A tryptophan on a loop between helices is the landmark of this site on a RimI-like ribosomal protein S18 acetylase from Alphaproteobacteria. The design facing it is a helical minibinder of 67 residues. All structures and outcomes described here are computed predictions, not laboratory measurements.

Target sequence: MTLKSATPIPALTHAASLGISLREMTARDMQFLAQVYRSTREEELALTPWNEDQKHAFISMQFRAQHEHYQAHYPDALWLIIQRSGEAIGRLYLERWQSEHRIIDIALLPAHRGAGIGGAILRDLTDEASAANKAVGIHVEKANPAMALYHRLGFVTVEDKGVYDLLRRSTDAKAIR

Starting binder: MLEEILEEFEEVYDEKLEEHEKTGLGELFEKKYEEFRKMMRRKYRENPDMPGSLIRSFLRSFLLAFK

That tryptophan is the target's W50. The binder's second and third helices lie against it and the neighbouring target helices, while the binder's tail reaches the strands bearing target H139 and Y164. Each variant is made from, and compared with, the current lead, which at first is the starting design.

The binder's F58, in helix 3, rests against the target's E44, T48, W50 and F58. Is F58Y likely to hurt the interaction?

Result: Yes, it is predicted to hurt badly, and the edit is dropped. The variant cannot be placed reliably on the target, so its contacts are unknown. Tyrosine's hydroxyl adds length and polarity, which a snug spot beside aromatic rings may not accommodate.

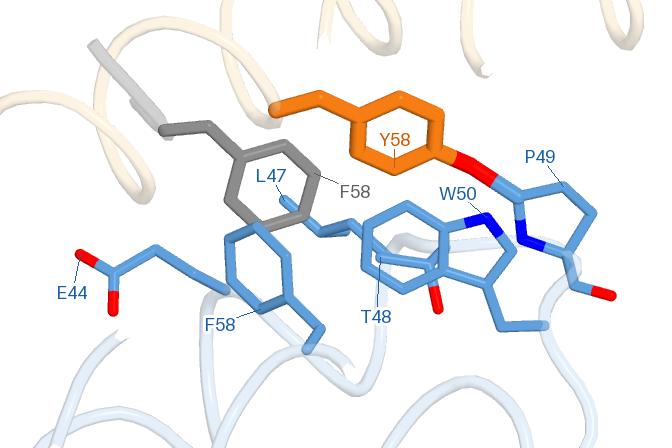
Binder edit F58Y, with the old side chain in gray, the new one in orange, and target residues including E44, T48, W50 and F58 in blue. Throughout, dashed lines are the polar contacts of just the one model drawn; the text counts only contacts that most of the models share.

Next door, binder S57 hydrogen-bonds to target E44. What is the expected outcome of S57H?

Result: Binding is likely much impaired, and serine stays. No dependable bound arrangement emerges. One possibility is that a rigid, polar ring fits poorly beside the glutamate.

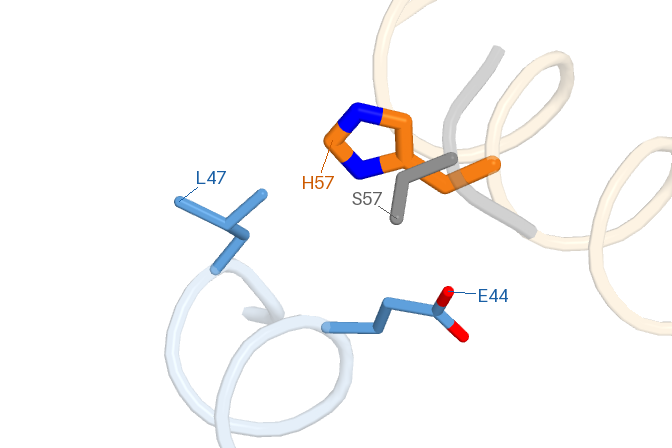
Binder edit S57H beside target E44 and L47.

Near the end of helix 3, binder L64 lies against target E141 and Y164. Does L64N raise, lower or preserve binding?

Result: It roughly preserves predicted binding, and the current lead stands. Asparagine touches the same residues, though binder K67 loses a hydrogen bond to the backbone of target I104. This position seems to accept a polar side chain of about leucine's size.

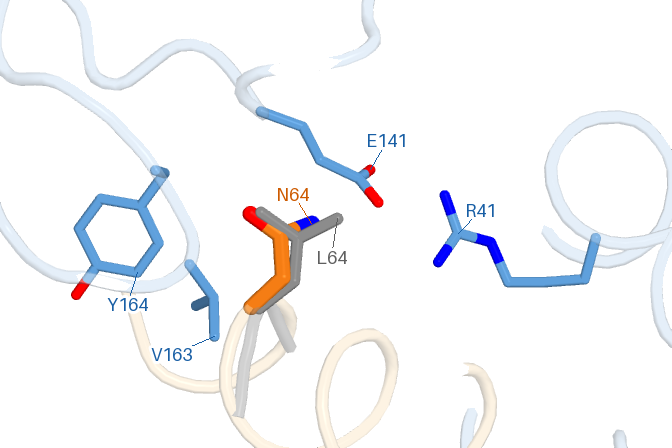
Binder edit L64N with target R41, E141, V163 and Y164.

Binder L54, early in helix 3, nestles against target E44, L47 and T48. Does L54Q give the target a stronger partner?

Result: No, a far weaker one is predicted, so leucine remains. The variant's position on the target is too uncertain to read contacts from. A polar amide is probably a poor substitute for a hydrocarbon against the target's L47.

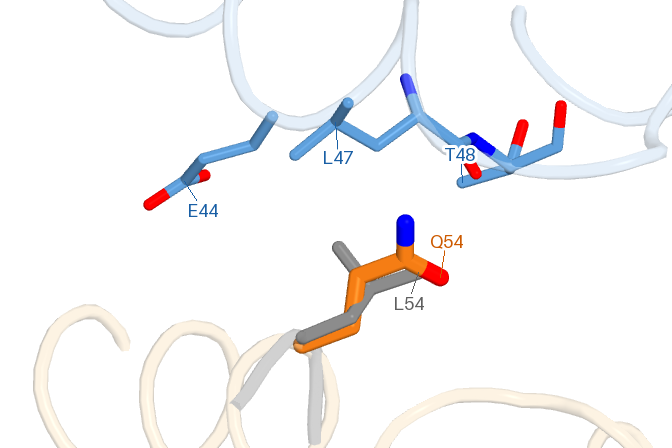
Binder edit L54Q, overlaid on the earlier design's pose, with target E44, L47 and T48.

Binder K43, in helix 2, leans on target W50. True or false: K43L makes the design a weaker binder?

Result: False. Predicted binding becomes far stronger, and this variant is now the current lead. Leucine keeps the contact with target W50 and also reaches Q54 and F58. Nearby, binder M39 gains contact with target A57, binder N47 with W50 and binder M50 with T48, although binder S61 loses its hydrogen bond to target E44. A branched, uncharged side chain probably fills the space by the aromatic rings better than lysine, whose charge is costly to bury.

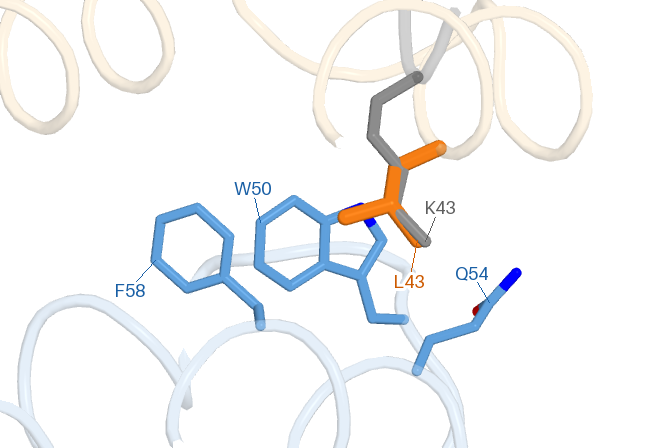
Binder edit K43L with target W50, Q54 and F58.

The binder's terminal K67 touches target Y70, H139 and Y164, and its backbone hydrogen-bonds to Y74. Is the K67Y variant predicted to strengthen or weaken binding?

Result: Neither; predicted binding stays about the same, and the edit is not kept. Tyrosine retains the links to target Y74, H139 and Y164 but leaves Y70. It adds a hydrogen bond to the backbone of target K161, and its own backbone bonds to H73. Meanwhile binder L64 slips off target Y164, so gains and losses may cancel.

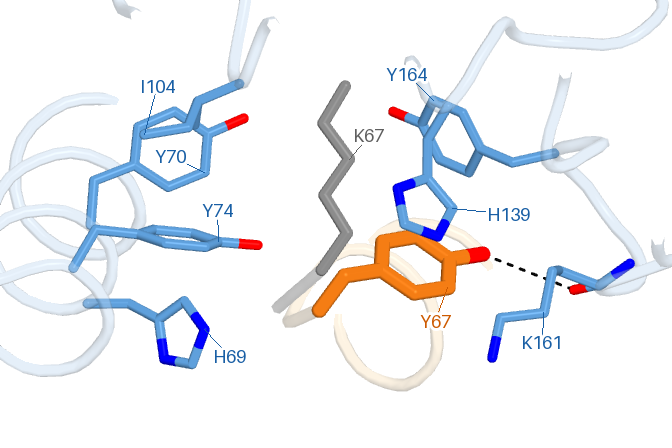
Binder edit K67Y among target residues including Y70, Y74, H139, K161 and Y164.

With binder K67 still against target Y70, H139 and Y164, is K67L likely to hurt the interaction?

Result: No, the modelled interaction is about as strong as before, and the current lead is unchanged. Leucine gives up target Y70 but keeps H139, Y164 and the backbone bond to Y74. Lysine, tyrosine and leucine all share those remaining contacts, which suggests that a positive charge is not essential here.

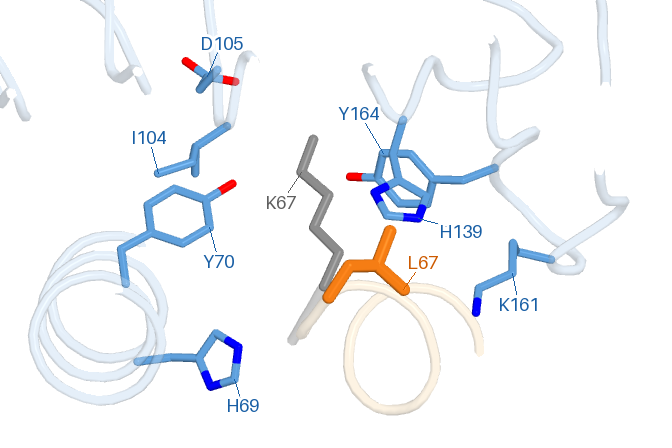
Binder edit K67L among target residues including Y70, D105, H139 and Y164.

In the current lead, the binder's F58 contacts the target's E44, L45, T48, W50 and F58. What outcome is expected from F58W?

Result: Binding is predicted to be greatly impaired, and the edit is discarded. Tryptophan picks up target R41 but loses T48 and W50. Binder M50 also parts from target T48, and binder R60 from V163. As with tyrosine, the likely trouble is a side chain too large for the space.

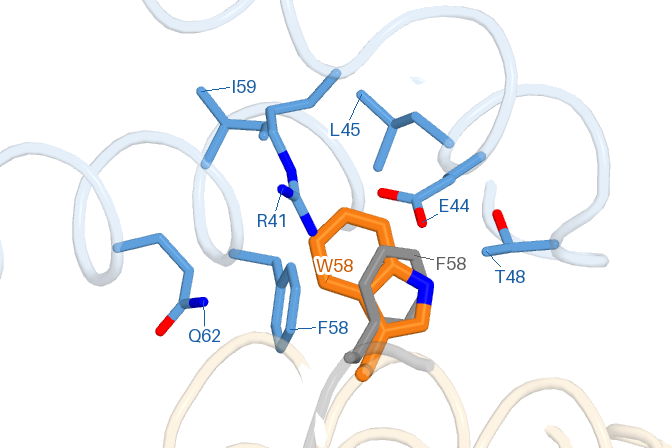
Binder edit F58W with target residues including R41, E44, L45, T48 and F58.

Binder F36, in helix 2, sits against target F58, M61 and Q62. Does F36S raise, lower or preserve binding?

Result: It lowers predicted binding sharply, so phenylalanine stays. Serine reaches only target M61. Such a small, polar side chain probably leaves bare the hydrophobic surface that the ring covers.

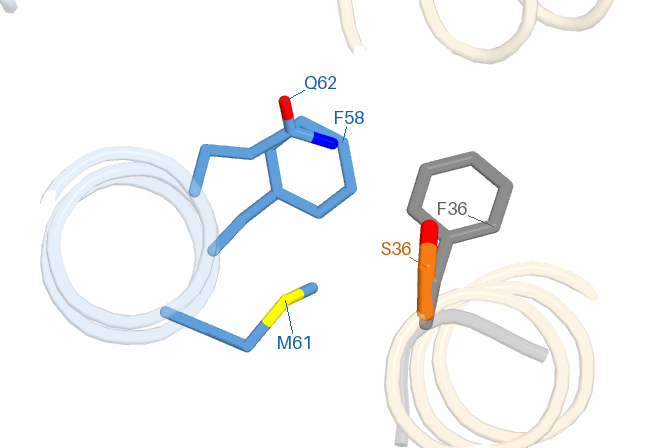
Binder edit F36S with target F58, M61 and Q62.

F36M replaces the same binder ring, on target F58, M61 and Q62, with a flexible nonpolar chain. Does it give the target a stronger partner?

Result: No, a weaker one is predicted, though the setback is smaller than with serine, and the current lead holds. Methionine keeps target F58 and M61 but misses Q62. Hydrophobic bulk appears to do part of the job, with the broad, flat ring doing it more fully.

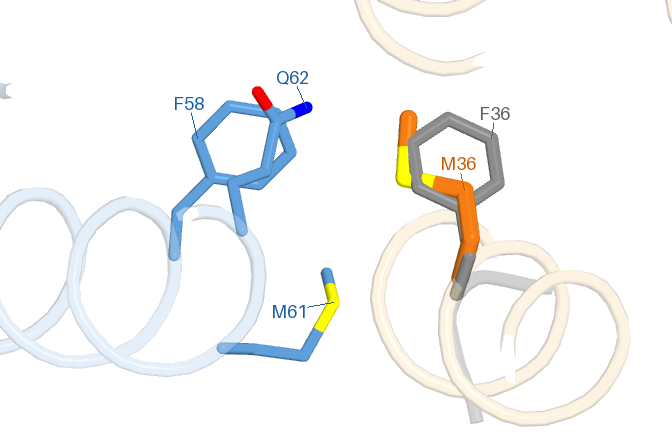
Binder edit F36M with target F58, M61 and Q62.

Back in helix 3, the binder's F58 still meets the target's E44, L45, T48, W50 and F58. True or false: F58L weakens binding?

Result: False. Computed binding is stronger, and F58L joins K43L in the current lead. Leucine keeps target E44, W50 and F58 while letting go of L45 and T48. Binder S61 regains its hydrogen bond to target E44, and binder M50 loses contact with T48. Taken with the tyrosine and tryptophan variants, this suggests that a compact hydrophobic residue lets the helix settle better, even though it touches less.

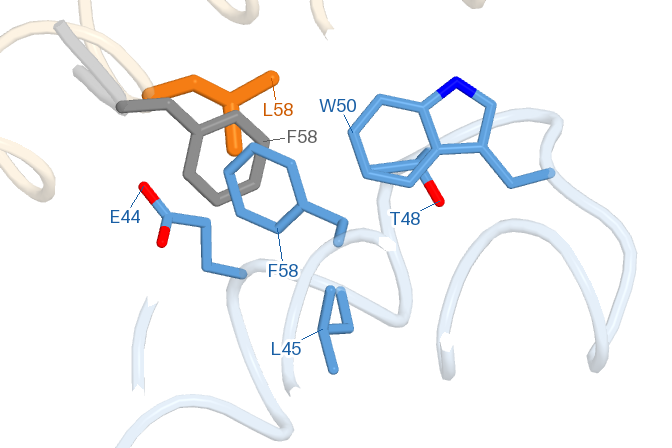
Binder edit F58L with target E44, L45, T48, W50 and F58.

Binder S57 continues to hydrogen-bond to target E44. Is the S57I variant predicted to strengthen or weaken binding?

Result: It is predicted to strengthen it, and the edit is carried into the current lead. Isoleucine lies against target E44 without the hydrogen bond. The backbones of binder S61 and A65 gain bonds to target Q62 and Q66, respectively. In exchange, binder L58 leaves E44, and the bonds from binder S61 to target R41 and from binder K67 to target H69 disappear. A branched aliphatic chain may suit the glutamate's carbon stem better than histidine's ring, although histidine was tried in an earlier design.

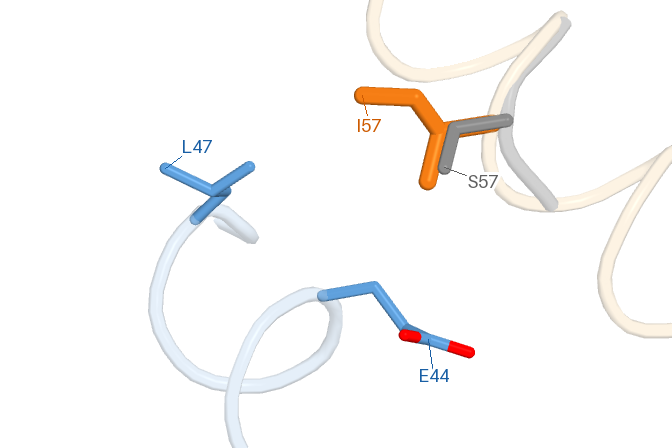
Binder edit S57I beside target E44 and L47.

Binder F36 covers target F58, M61 and Q62 in this design too. Is F36R likely to hurt the interaction?

Result: Yes, a large loss is predicted, and the edit is set aside. Arginine touches target M61 and hydrogen-bonds to Q62, but abandons F58. Binder L43 also loses target F58, binder M50 loses W50, and binder N47 loses its bond to Q54. The new polar bond apparently cannot repay the disruption of the hydrophobic patch.

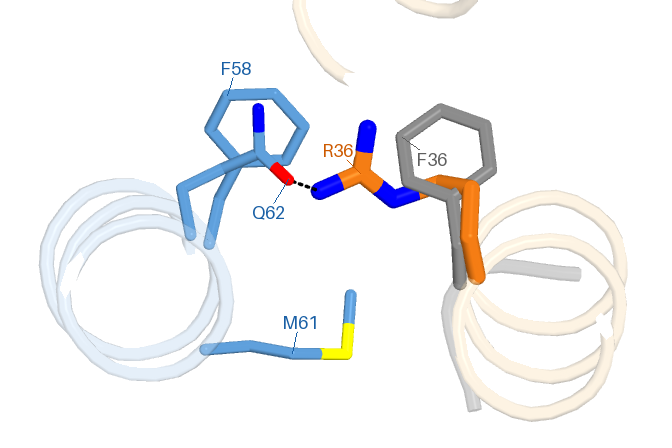
Binder edit F36R with target F58, M61 and Q62.

In helix 1, binder K16 hydrogen-bonds to the backbone of target K161. What is the expected outcome of K16H?

Result: Predicted binding is comparable, and lysine stays. Histidine only grazes target K161, V163 and Y164. Binder S61 and K67 lose their hydrogen bonds to target E44 and Y70, respectively, and binder A65 no longer rests against Q66. The contacts do not explain why these losses cost so little.

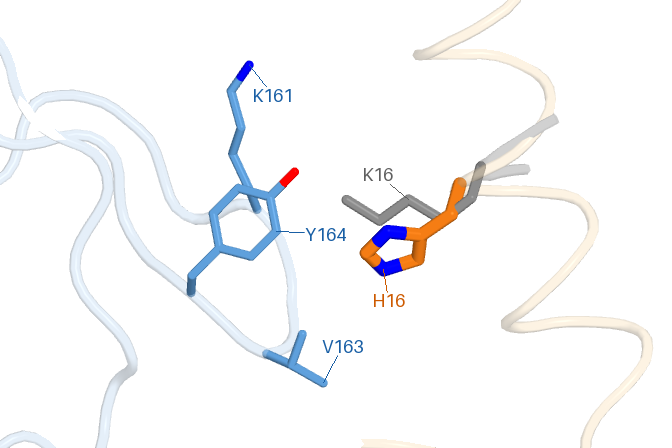
Binder edit K16H with target K161, V163 and Y164.

Binder L64 now touches target E141, V163 and Y164. Does L64F give the target a stronger partner?

Result: No, the modelled partner is weaker, and leucine is retained. Phenylalanine keeps only target V163, and the bonds from binder K16 to target K161 and from binder S61 to target Q62 are lost. Binder M40 and F62 gain contact with target F58 and Q62, respectively, and binder S61 bonds to R41 again. Since asparagine was tolerated here earlier, the ring's bulk is the likely problem.

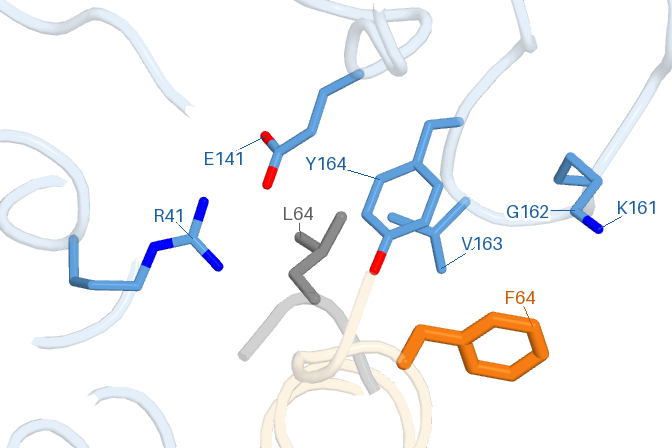
Binder edit L64F with target residues including E141, K161, V163 and Y164.

Binder N47, in the loop after helix 2, touches target P49 and hydrogen-bonds to Q54. Does N47H give the target a stronger partner than the current lead?

Result: No, an equivalent one is predicted, and the edit is not adopted. Histidine preserves those interactions and adds contact with target W50. It seems to fill asparagine's polar role, with little benefit from the extra touch.

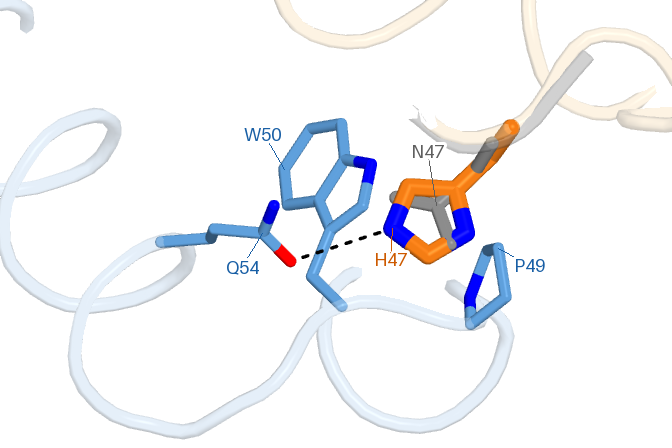
Binder edit N47H with target P49, W50 and Q54.

Which design comes out best overall? It is the one carrying K43L, S57I and F58L, which is predicted to bind far better than the start and has a confidently modelled interface.

Final binder: MLEEILEEFEEVYDEKLEEHEKTGLGELFEKKYEEFRKMMRRLYRENPDMPGSLIRILLRSFLLAFK

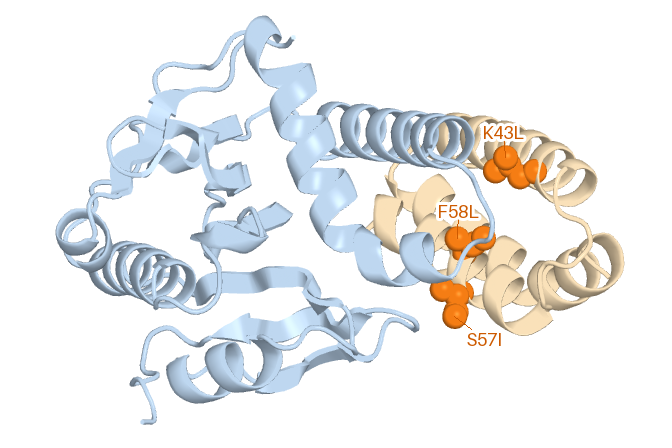
The whole final complex, with the target in pale blue, the binder in pale orange, and the side chains that differ from the start as orange spheres.

What does this target want from a binder? Above all, the predictions favor well-fitted hydrophobic side chains around the target's W50, F58 and M61. On the binder, that means leucine over lysine at 43, phenylalanine at 36 and a compact leucine at 58. Toward target E44 and L47, they favor leucine at binder position 54 and isoleucine at 57. Binder positions 16, 47 and 67 tolerate the replacements tried, and 64 accepts leucine or asparagine.

What should a binder avoid? The predictions disfavor serine, arginine and, less severely, methionine at 36, as well as glutamine at 54. Along helix 3, they also disfavor histidine at 57, tyrosine or tryptophan at 58, and phenylalanine at 64. On that helix, a side chain that fits appears to matter more than a large one.